# Side-chain requirements of a nanobody against a GntR family repressor

The site on this target, a Bacillaceae GntR family transcriptional repressor of the pyruvate dehydrogenase complex, mixes charged and nonpolar chemistry. A binder has to find partners for several glutamates, accommodate nearby basic residues and cover a patch of proline and phenylalanine.

Target sequence: MHSHTVNNNSRAIKRKSLSQIVADELRKRIWTGELTFGERLLEADLSSELDISRSSLREAMQTLEYEGLVVNKARKGTFVYNFTKHDMKEINELRYLIEIPALIKTVSHITDHDIEYLKQLLDDMTRLLEEENWYKLFNLDMTFHLTLVNLCGNSRIIKTYKVIQTQIRTFLSQLEPFYAQNKTMFTQEHSMLLDAFKARDEEAVERLAKAHIKQVAVSLDFLESF

Starting nanobody (VHH): QVQLQESGGGLVQAGGSLRLSCAVSGISSILRRMYWYRQAPGKQRELVAIINFNGKTIYADSAKGRFTISRDNTKNTVYLQMDNLKPEDTAVYYCNAIFRGERYWGQGTQVTVSS

The two are predicted to dock like this:
Amino acid sequence: MHSHTVNNNSRAIKRKSLSQIVADELRKRIWTGELTFGERLLEADLSSELDISRSSLREAMQTLEYEGLVVNKARKGTFVYNFTKHDMKEINELRYLIEIPALIKTVSHITDHDIEYLKQLLDDMTRLLEEENWYKLFNLDMTFHLTLVNLCGNSRIIKTYKVIQTQIRTFLSQLEPFYAQNKTMFTQEHSMLLDAFKARDEEAVERLAKAHIKQVAVSLDFLESF
Amino acid sequence: QVQLQESGGGLVQAGGSLRLSCAVSGISSILRRMYWYRQAPGKQRELVAIINFNGKTIYADSAKGRFTISRDNTKNTVYLQMDNLKPEDTAVYYCNAIFRGERYWGQGTQVTVSS
């Protein structure tokens, strides 16, 4: 039972710094659209609203800047990064180059236990989709893909994927309007991919993963409205 | 607690127009991202339109060219103007919004379009 595993490290796992908690909250607001691309982040207002010191907020913003979610413009302040359609195409291309080979490698390592876990994730994602809970849905979608990448057996691929995952997640948030009109497509794409892993069909995994990531690029027209 | 209340639904003949309103209460600040959804009998709930606090909008394909989402931040209200209505627009229309990462729903207003 993953949710109730107890070990000597459980206390260390629960100790997020204040700046990490603040960074998580700001990511959530970016991903839900409450903070929009290119928006100026008003430090005094955020510090007051979140009831935190300005030093803790600045530390959180440094983390977000390292992740590419915010940018500090000298003498003008800190802004949510203004992701463009071009940026999203580049992020998606990088995802394609890293994720596809990883998923192909995962075919030979994935166990029936792993597949059972992925089935549970897909069931949860289907429920969240029906509830219109896009924030949690896209978080689980990233967990689904990361779980598969983690099984590829190449630690360098895994590390690189984790580095870009925040930007992939940000890009995925922009596709809410598309998937809100095309819910069947979302669940079918993930279900078909999982079935290919269950069959250990490497050629199907490659084909379906390529189609899934390419479909994301086709959906980019919604980005320019925000 | 954020509360959303829709109004302006009703019965209208095909080709007609309706204006839906969604009043926001229970907070002093404006909601930064607001939505209209609809659900026809026996169908999944679907997106109609989105509006951000700065007035930028996104429309579902079914709404483009016929529906207009707008907001009045002084009244803390969002609107959906629906023109050239068709029988397939018959549904319960819901507004919702995100506040501090949580999604809040209104109770919905019935729109019925007769031929």
């Amino acid at each position: 039972m993953h949710s109730h595993t107890v070990n000597n490290n459980s206390r260390a796992i629960k100790r997020k710094s204040l700046s990490q908690i603040v960074a998580d909250e700001l990511r959530k607001r970016i991903w839900t659209g409450e903070l929009t691309f290119g928006e100026r982040l008003l430090e005094a207002d955020l510090s007051s609203e979140l009831d935190i010191s300005r030093s803790s907020l600045r530390e959180a913003m440094q983390t977000l800047e390292y992740e590419g979610l915010v940018v500090n413009k000298a003498r003008k302040g800190t802004f949510v990064y203004n992701f463009t359609k071009h940026d999203m195409k580049e992020i998606n291309e990088l995802r394609y180059l890293i994720e596809i080979p990883a998923l192909i490698k995962t075919v030979s390592h994935i166990t029936d236990h792993d597949i059972e876990y992925l089935k549970q994730l897909l069931d949860d994602m289907t429920r969240l989709l029906e509830e219109e809970n896009w924030y949690k849905l896209f978080n689980l979608d990233m967990t689904f893909h990361l779980t598969l990448v983690n099984l590829c057996g190449n630690s360098r691929i895994i590390k690189t994927y984790k580095v870009i995952q925040t930007q992939i997640r940000t890009f995925l948030s922009q596709l809410e309007p598309f998937y809100a009109q095309n819910k069947t497509m979302f669940t079918q794409e993930h279900s078909m991919l999982l079935d290919a892993f269950k069959a250990r069909d490497e050629e199907a995994v490659e084909r379906l993963a390529k189609a899934h990531i390419k479909q994301v690029a086709v959906s980019l027209d919604f980005l320019e409205s925000f | 607690q954020v509360q959303l209340q829709e109004s302006g639904g009703g019965l209208v003949q095909a080709g007609g127009s309706l204006r839906l309103s969604c009043a926001v209460s229970g907070i002093s600040s404006i909601l930064r991202r607001m939505y209209w959804y609809r659900q026809a009998p026996g169908k999944q709930r679907e997106l109609v339109a989105i509006i951000n606090f700065n007035g930028k909008t996104i429309y579902a394909d079914s709404a483009k060219g016929r529906f207009t989402i707008s907001r009045d931040n002084t009244k803390n209200t969002v609107y959906l103007q629906m023109d050239n209505l068709k029988p397939e627009d018959t549904a319960v229309y819901y507004c919702n919004a995100i506040f501090r990462g949580e999604r809040y729903w209104g109770q919905g207003t019935q729109v019925t379009v007769s031929s």

All structures and outcomes are computed rather than measured, with each mutation judged by how a predictive model scores the interface. Numbering is sequential along each chain and follows no antibody scheme. Residues belong to the nanobody unless assigned to the target.

1. R33Y+I58L replaces a CDR1 arginine that forms a salt bridge with target E176 and a CDR2 isoleucine that rests on target P177 and F226. Predicted binding is greatly reduced relative to the start. The model cannot place this candidate reliably, so no contacts are available to explain the loss.

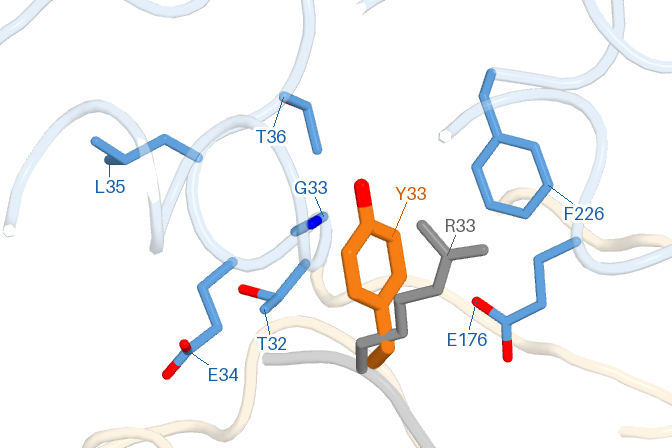
R33Y, overlaid on the earlier pose near target G33, E176 and F226, with the old side chain gray, the new one orange and target residues blue. The close-ups each come from a single predicted structure, whose polar contacts are dashed; a bond that most other predictions lack is treated as absent in the text.

2. In T57Y+G101Q, the original threonine grazes target S225, and the CDR3 glycine hydrogen-bonds through its backbone to target E34. The pair is predicted to be severely damaging. No dependable pose emerges, possibly because a side chain at 101 hinders the backbone's close approach.

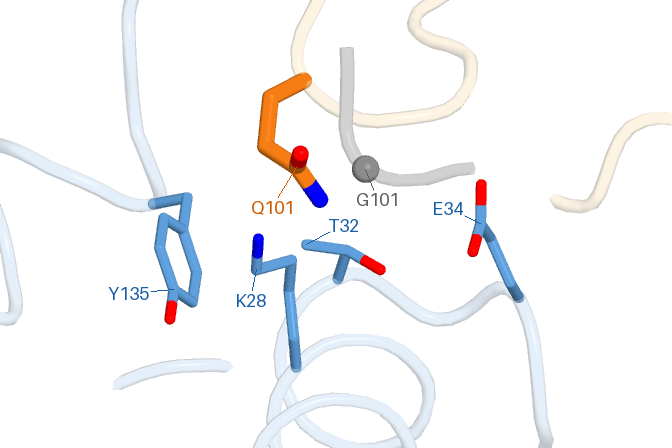
G101Q with target K28, T32, E34 and Y135.

3. T57L+F99Y alters residues in marginal contact with target S225 and E34, respectively. By the model, the candidate is much less likely to bind than the start. L57 has no stable partner and Y99 still only brushes E34, which leaves so large a loss unexplained.

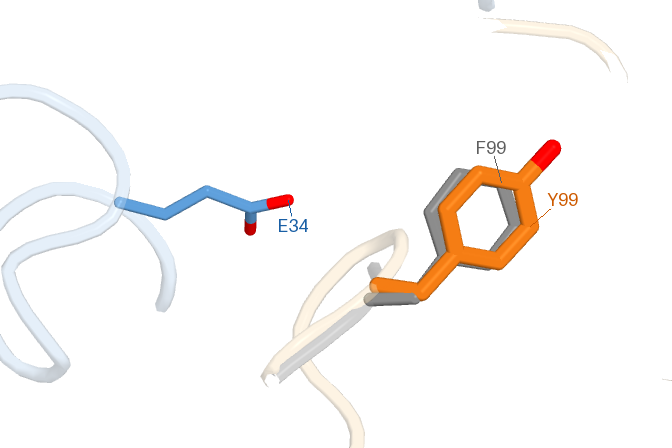
F99Y beside target E34.

4. I58L+R103Y changes the isoleucine on target P177 and F226 and a CDR3 arginine that bonds to the backbone of target E132 and pairs with target E176. Predicted binding is improved, and this becomes the best design so far. L58 keeps the same partners, while Y103 lies against target N133 and Y135 and hydrogen-bonds to the latter's backbone. E102 loses its salt bridge to target K28. The tyrosine's new contacts plausibly outweigh the lost ion pairs, although neither mutation is tested alone.

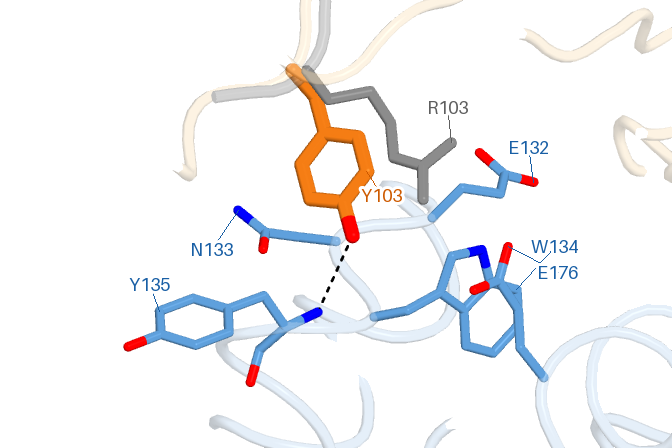
R103Y with target E132, N133, Y135 and E176.

5. R32A+K56L removes a CDR1 arginine that bonds to the backbone of target E34 and pairs with target E39, along with a lysine that skims target F226. The candidate is far inferior by the score. It has no reliable pose, perhaps because alanine cannot replace the arginine's polar contacts.

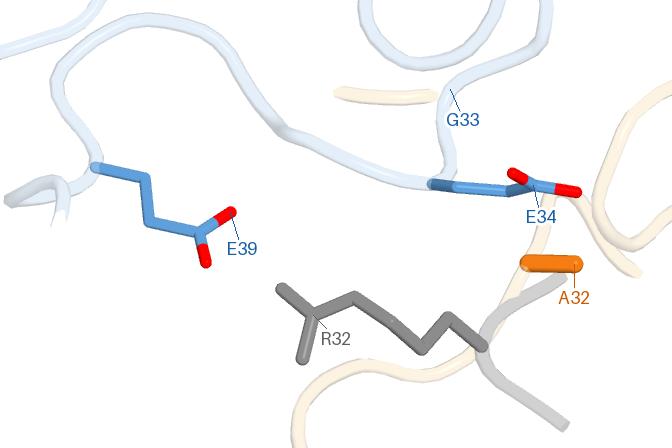
R32A with target G33, E34 and E39.

6. R32L+F53E+I98S+Y103F changes the same arginine together with residues lying against target T36 and E39 (F53), T32 and E34 (I98), and N133 and Y135 (Y103). Predicted binding falls sharply. The complex is too uncertain to interpret, but a glutamate near target E39 and the loss of hydrogen-bonding groups at 32 and 103 may each contribute.

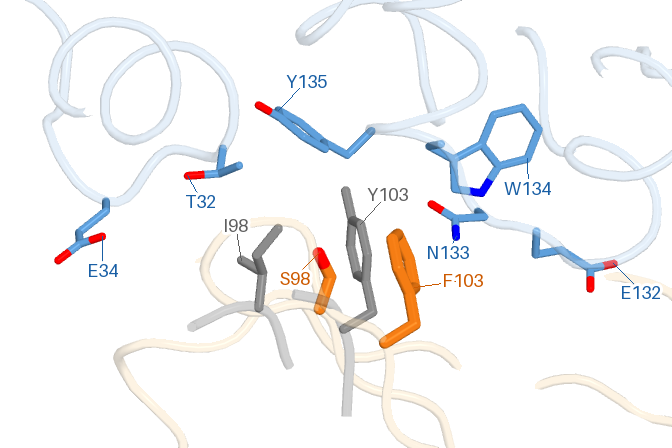
Y103F and I98S with target T32, E34, N133 and Y135.

7. N54K+G55D+I98V+E102D involves N54, at the edge of target T36, and I98, on target T32 and E34; G55 and E102 have no persistent contacts. The set is predicted to be advantageous and is carried forward. D102 forms a salt bridge with target K28, and framework Q44 gains contact with target K183, while positions 54, 55 and 98 behave as before. The salt bridge may help, but its share cannot be separated.

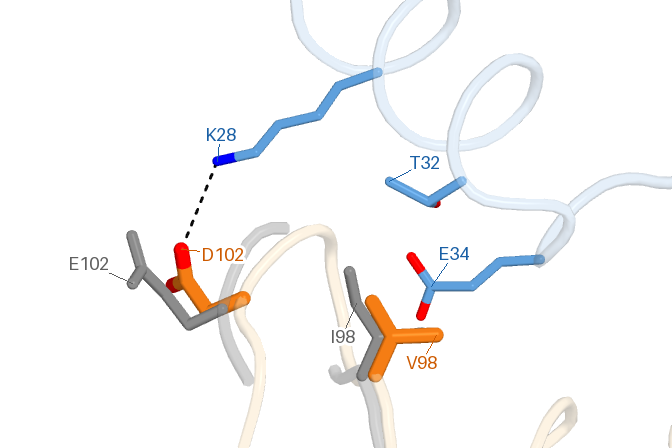
I98V and E102D with target K28, T32 and E34.

8. R33Y+F99Y replaces the arginine paired with target E176 and the phenylalanine that brushes target E34. The candidate is inferior by the score to the best design so far. Y33 covers target E176, P177 and F226, and K56 also meets F226. R32 leaves target E34 and E39 for G33 and Q174. With contacts both gained and lost, the cause of the decline is unclear.

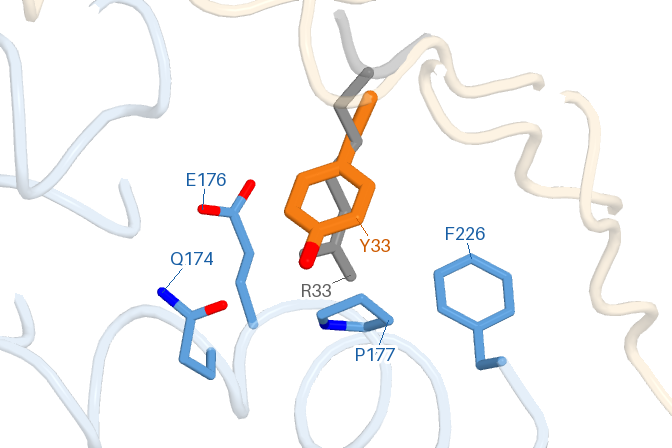
R33Y with target E176, P177 and F226, the earlier binder overlaid on the candidate's pose.

9. F53L+K54N+D102E+Y103R changes two residues in slight contact with target T36, the aspartate paired with target K28 and the tyrosine on target N133. Predicted binding is strongly reduced. E102 keeps the K28 bridge and R103 regains target E132 and E176, but L53 and N54 have no stable partners, and framework contacts with target E132, Q181 and K183 disappear. Together with candidate 4, this suggests that tyrosine suits position 103 better than arginine, despite the acidic surroundings.

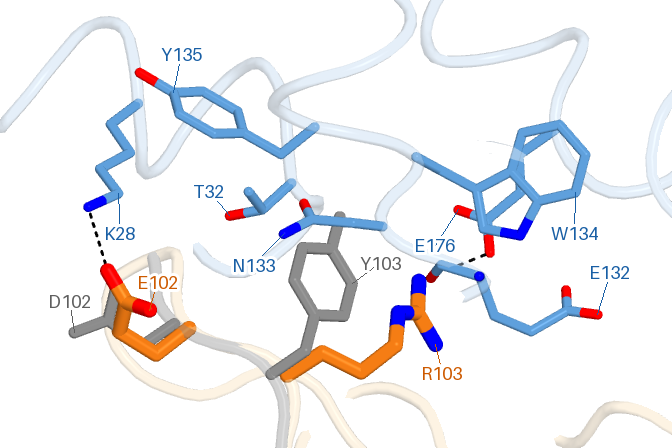
Y103R and D102E with target K28, E132, N133 and E176.

10. In F53Y+K56F+L58R+G101L, the first two positions are peripheral, L58 sits on target P177 and F226, and the G101 backbone bonds to target E34. The model rates this candidate much less likely to bind. No trustworthy pose results; a charge on the nonpolar patch and added bulk at 101 are both plausible causes.

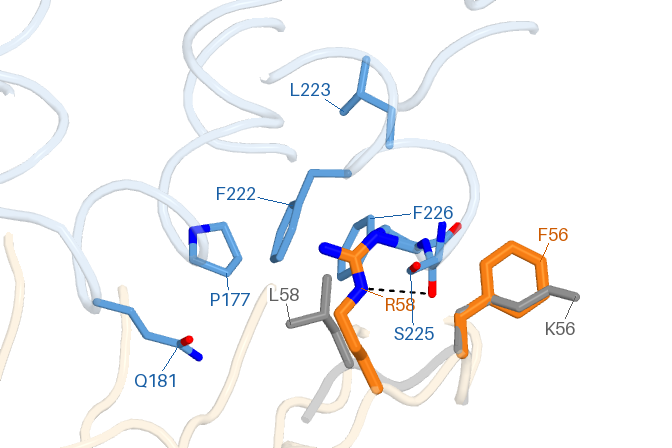
L58R and K56F with target P177, F222 and F226.

11. F99Y+R100D changes the phenylalanine bordering target E34 and an arginine that pairs with target E49 while lying near the like charge of target R29. The combination is predicted to be damaging. D100 pairs with R29 and keeps a backbone bond to E34, but gives up E49 and approaches target E25, while Y99 stays marginal. Charge reversal appears to exchange one repulsion for another, and Q44 also loses target K183.

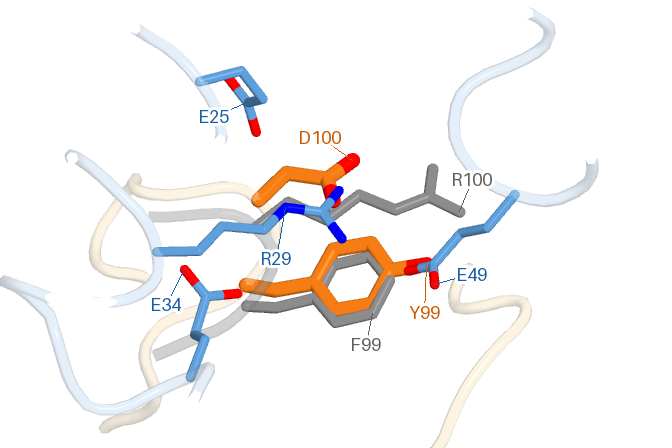
R100D and F99Y with target E25, R29, E34 and E49.

12. R32M+K54R replaces the arginine engaging target E34 and E39 and the lysine grazing target T36. By the score, the result is far inferior. R54 gains a hydrogen bond to T36, but M32 finds no lasting partner, and V98 and Q44 lose target E34 and K183, respectively. A long side chain without arginine's polar head seems insufficient at 32.

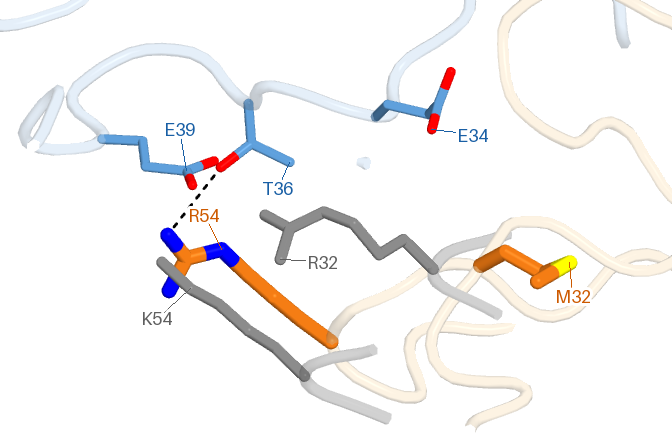
R32M and K54R with target E34, T36 and E39.

13. Y35R+R100P+G101A+Y103F alters the tyrosine hydrogen-bonded to target E176, both CDR3 residues whose backbones bond to target E34, and the tyrosine on target N133. A large reduction in predicted binding follows. The model settles on no pose. Proline lacks a backbone NH and alanine is less flexible than glycine, so CDR3 may be distorted, though either tyrosine could also matter.

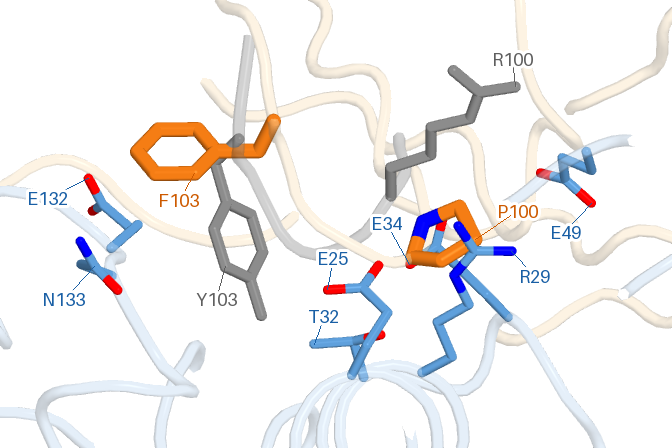
Y103F and R100P, overlaid on the earlier pose near target R29, E34, E49 and N133.

14. I50E+T57S changes an isoleucine lying on target P177 and F226 and a threonine that scarcely reaches F226. These mutations are predicted to be highly damaging. E50 still meets F226 but sits close to target E176, S57 has no stable contact, and Q44 loses target K183. Repulsion between carboxylates at a formerly nonpolar contact is the likely reason.

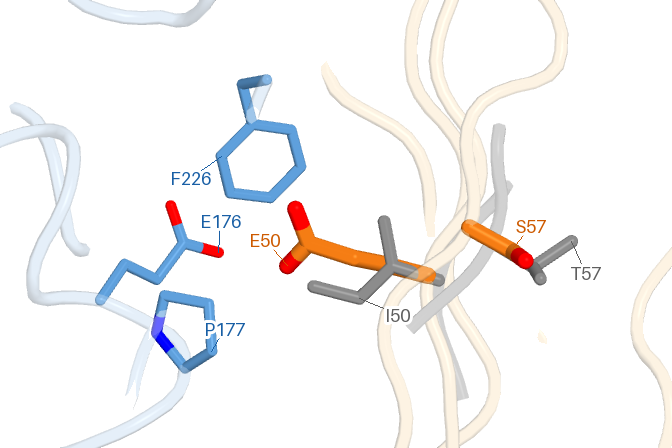
I50E and T57S with target E176, P177 and F226.

15. S28T+R33Y changes a serine with no regular target contact and the arginine paired with target E176. Predicted binding is essentially unchanged, and candidate 7 remains the best design so far. T28 stays unengaged, Y33 again covers target E176, P177 and F226, and K56 and L58 gain target F226 and F222, respectively. R32 moves from target E34 and E39 to G33, so added packing may roughly offset the lost salt bridges.

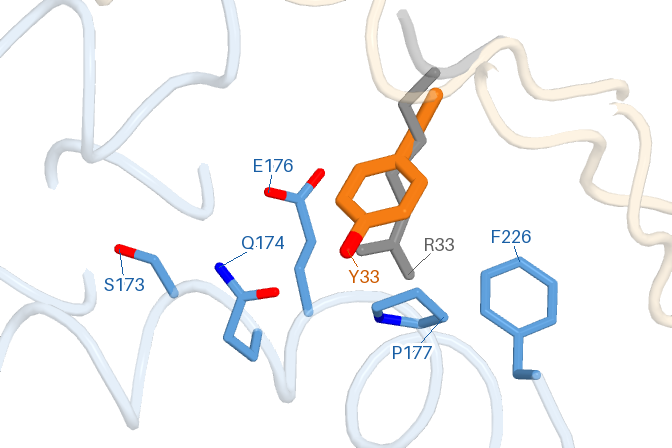
R33Y with target S173, E176, P177 and F226, the earlier binder overlaid on the candidate's pose.

16. R33Y+V98G replaces that same arginine and the valine resting on target T32 and E34. The candidate is superior by the score and becomes the best design so far. The pose shifts: Y33 covers target E176, P177 and F226, K56 meets F226, and G98 has no lasting contact. R32 leaves target E34 and E39 to bond to the backbone of target W31, and R45 bonds to that of target E130. Since R33Y brings no gain in candidates 8 and 15, removing the side chain at 98 may let the nanobody settle around the new ring.

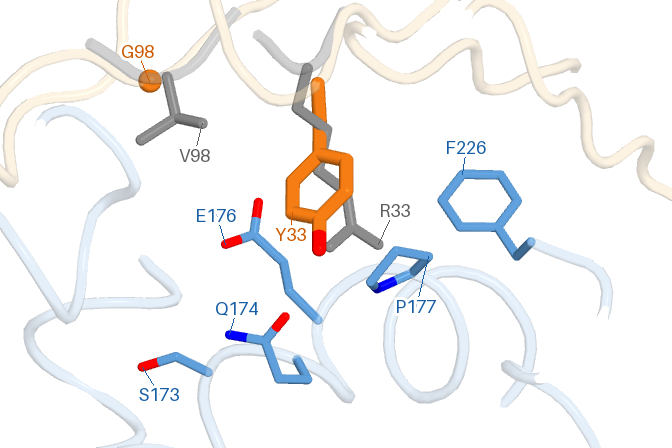
R33Y and V98G with target E176, P177 and F226, the earlier binder overlaid on the candidate's pose.

17. I50Q+Y103F changes the isoleucine on target P177 and the tyrosine that lies along target N133, W134 and Y135 and bonds to the Y135 backbone. By the model, this candidate is far less likely to bind. Its placement is unreliable; added polarity at 50, the missing hydroxyl at 103, or both may be responsible.

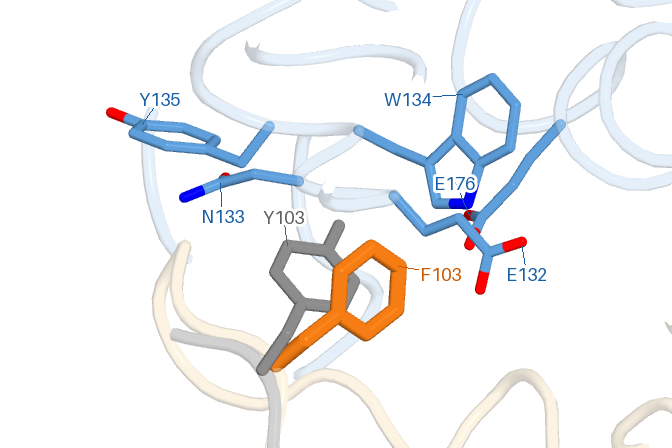
Y103F with target N133, W134 and Y135.

The best design overall is candidate 16, which carries R33Y+N54K+G55D+I58L+I98G+E102D+R103Y relative to the start. Its predicted binding is greatly improved, and its interface is modelled with confidence.

Final sequence: QVQLQESGGGLVQAGGSLRLSCAVSGISSILRYMYWYRQAPGKQRELVAIINFKDKTLYADSAKGRFTISRDNTKNTVYLQMDNLKPEDTAVYYCNAGFRGDYYWGQGTQVTVSS

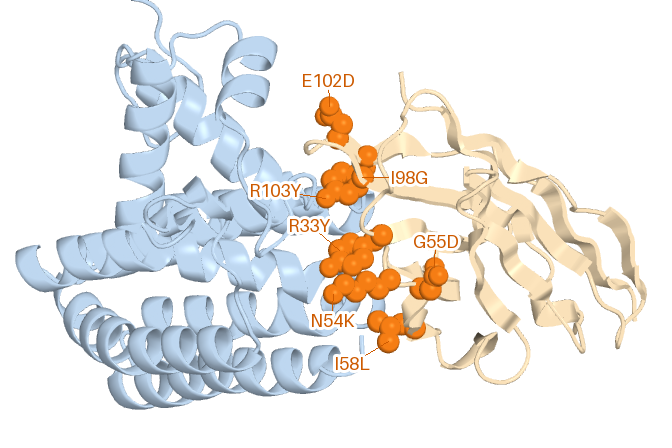
The whole final complex, with the target pale blue, the binder pale orange and side chains that differ from the start as orange spheres.

The predictions favor a binder that covers the target's patch around P177 and F226 with aliphatic residues at 50 and 58 and a tyrosine at 33, the last giving a gain only alongside glycine at 98. They also favor tyrosine at 103, where it combines packing along target N133 to Y135 with a hydrogen bond to the backbone. Polar contacts surround these areas: R32 bonds to target W31 and Q174, Y35 to target E176, and R100 pairs with target E34. Framework Y37, R45 and W105 gather on target E132.

The predictions argue against charged or polar residues at 50 and 58, nonpolar replacements for R32, an acid or proline at 100, side chains at 101, and phenylalanine or arginine at 103. Each warning is an inference from combined mutations. Although the site is rich in glutamates, the model's preferred design gives up several starting salt bridges in exchange for aromatic packing and hydrogen bonds to the target's backbone.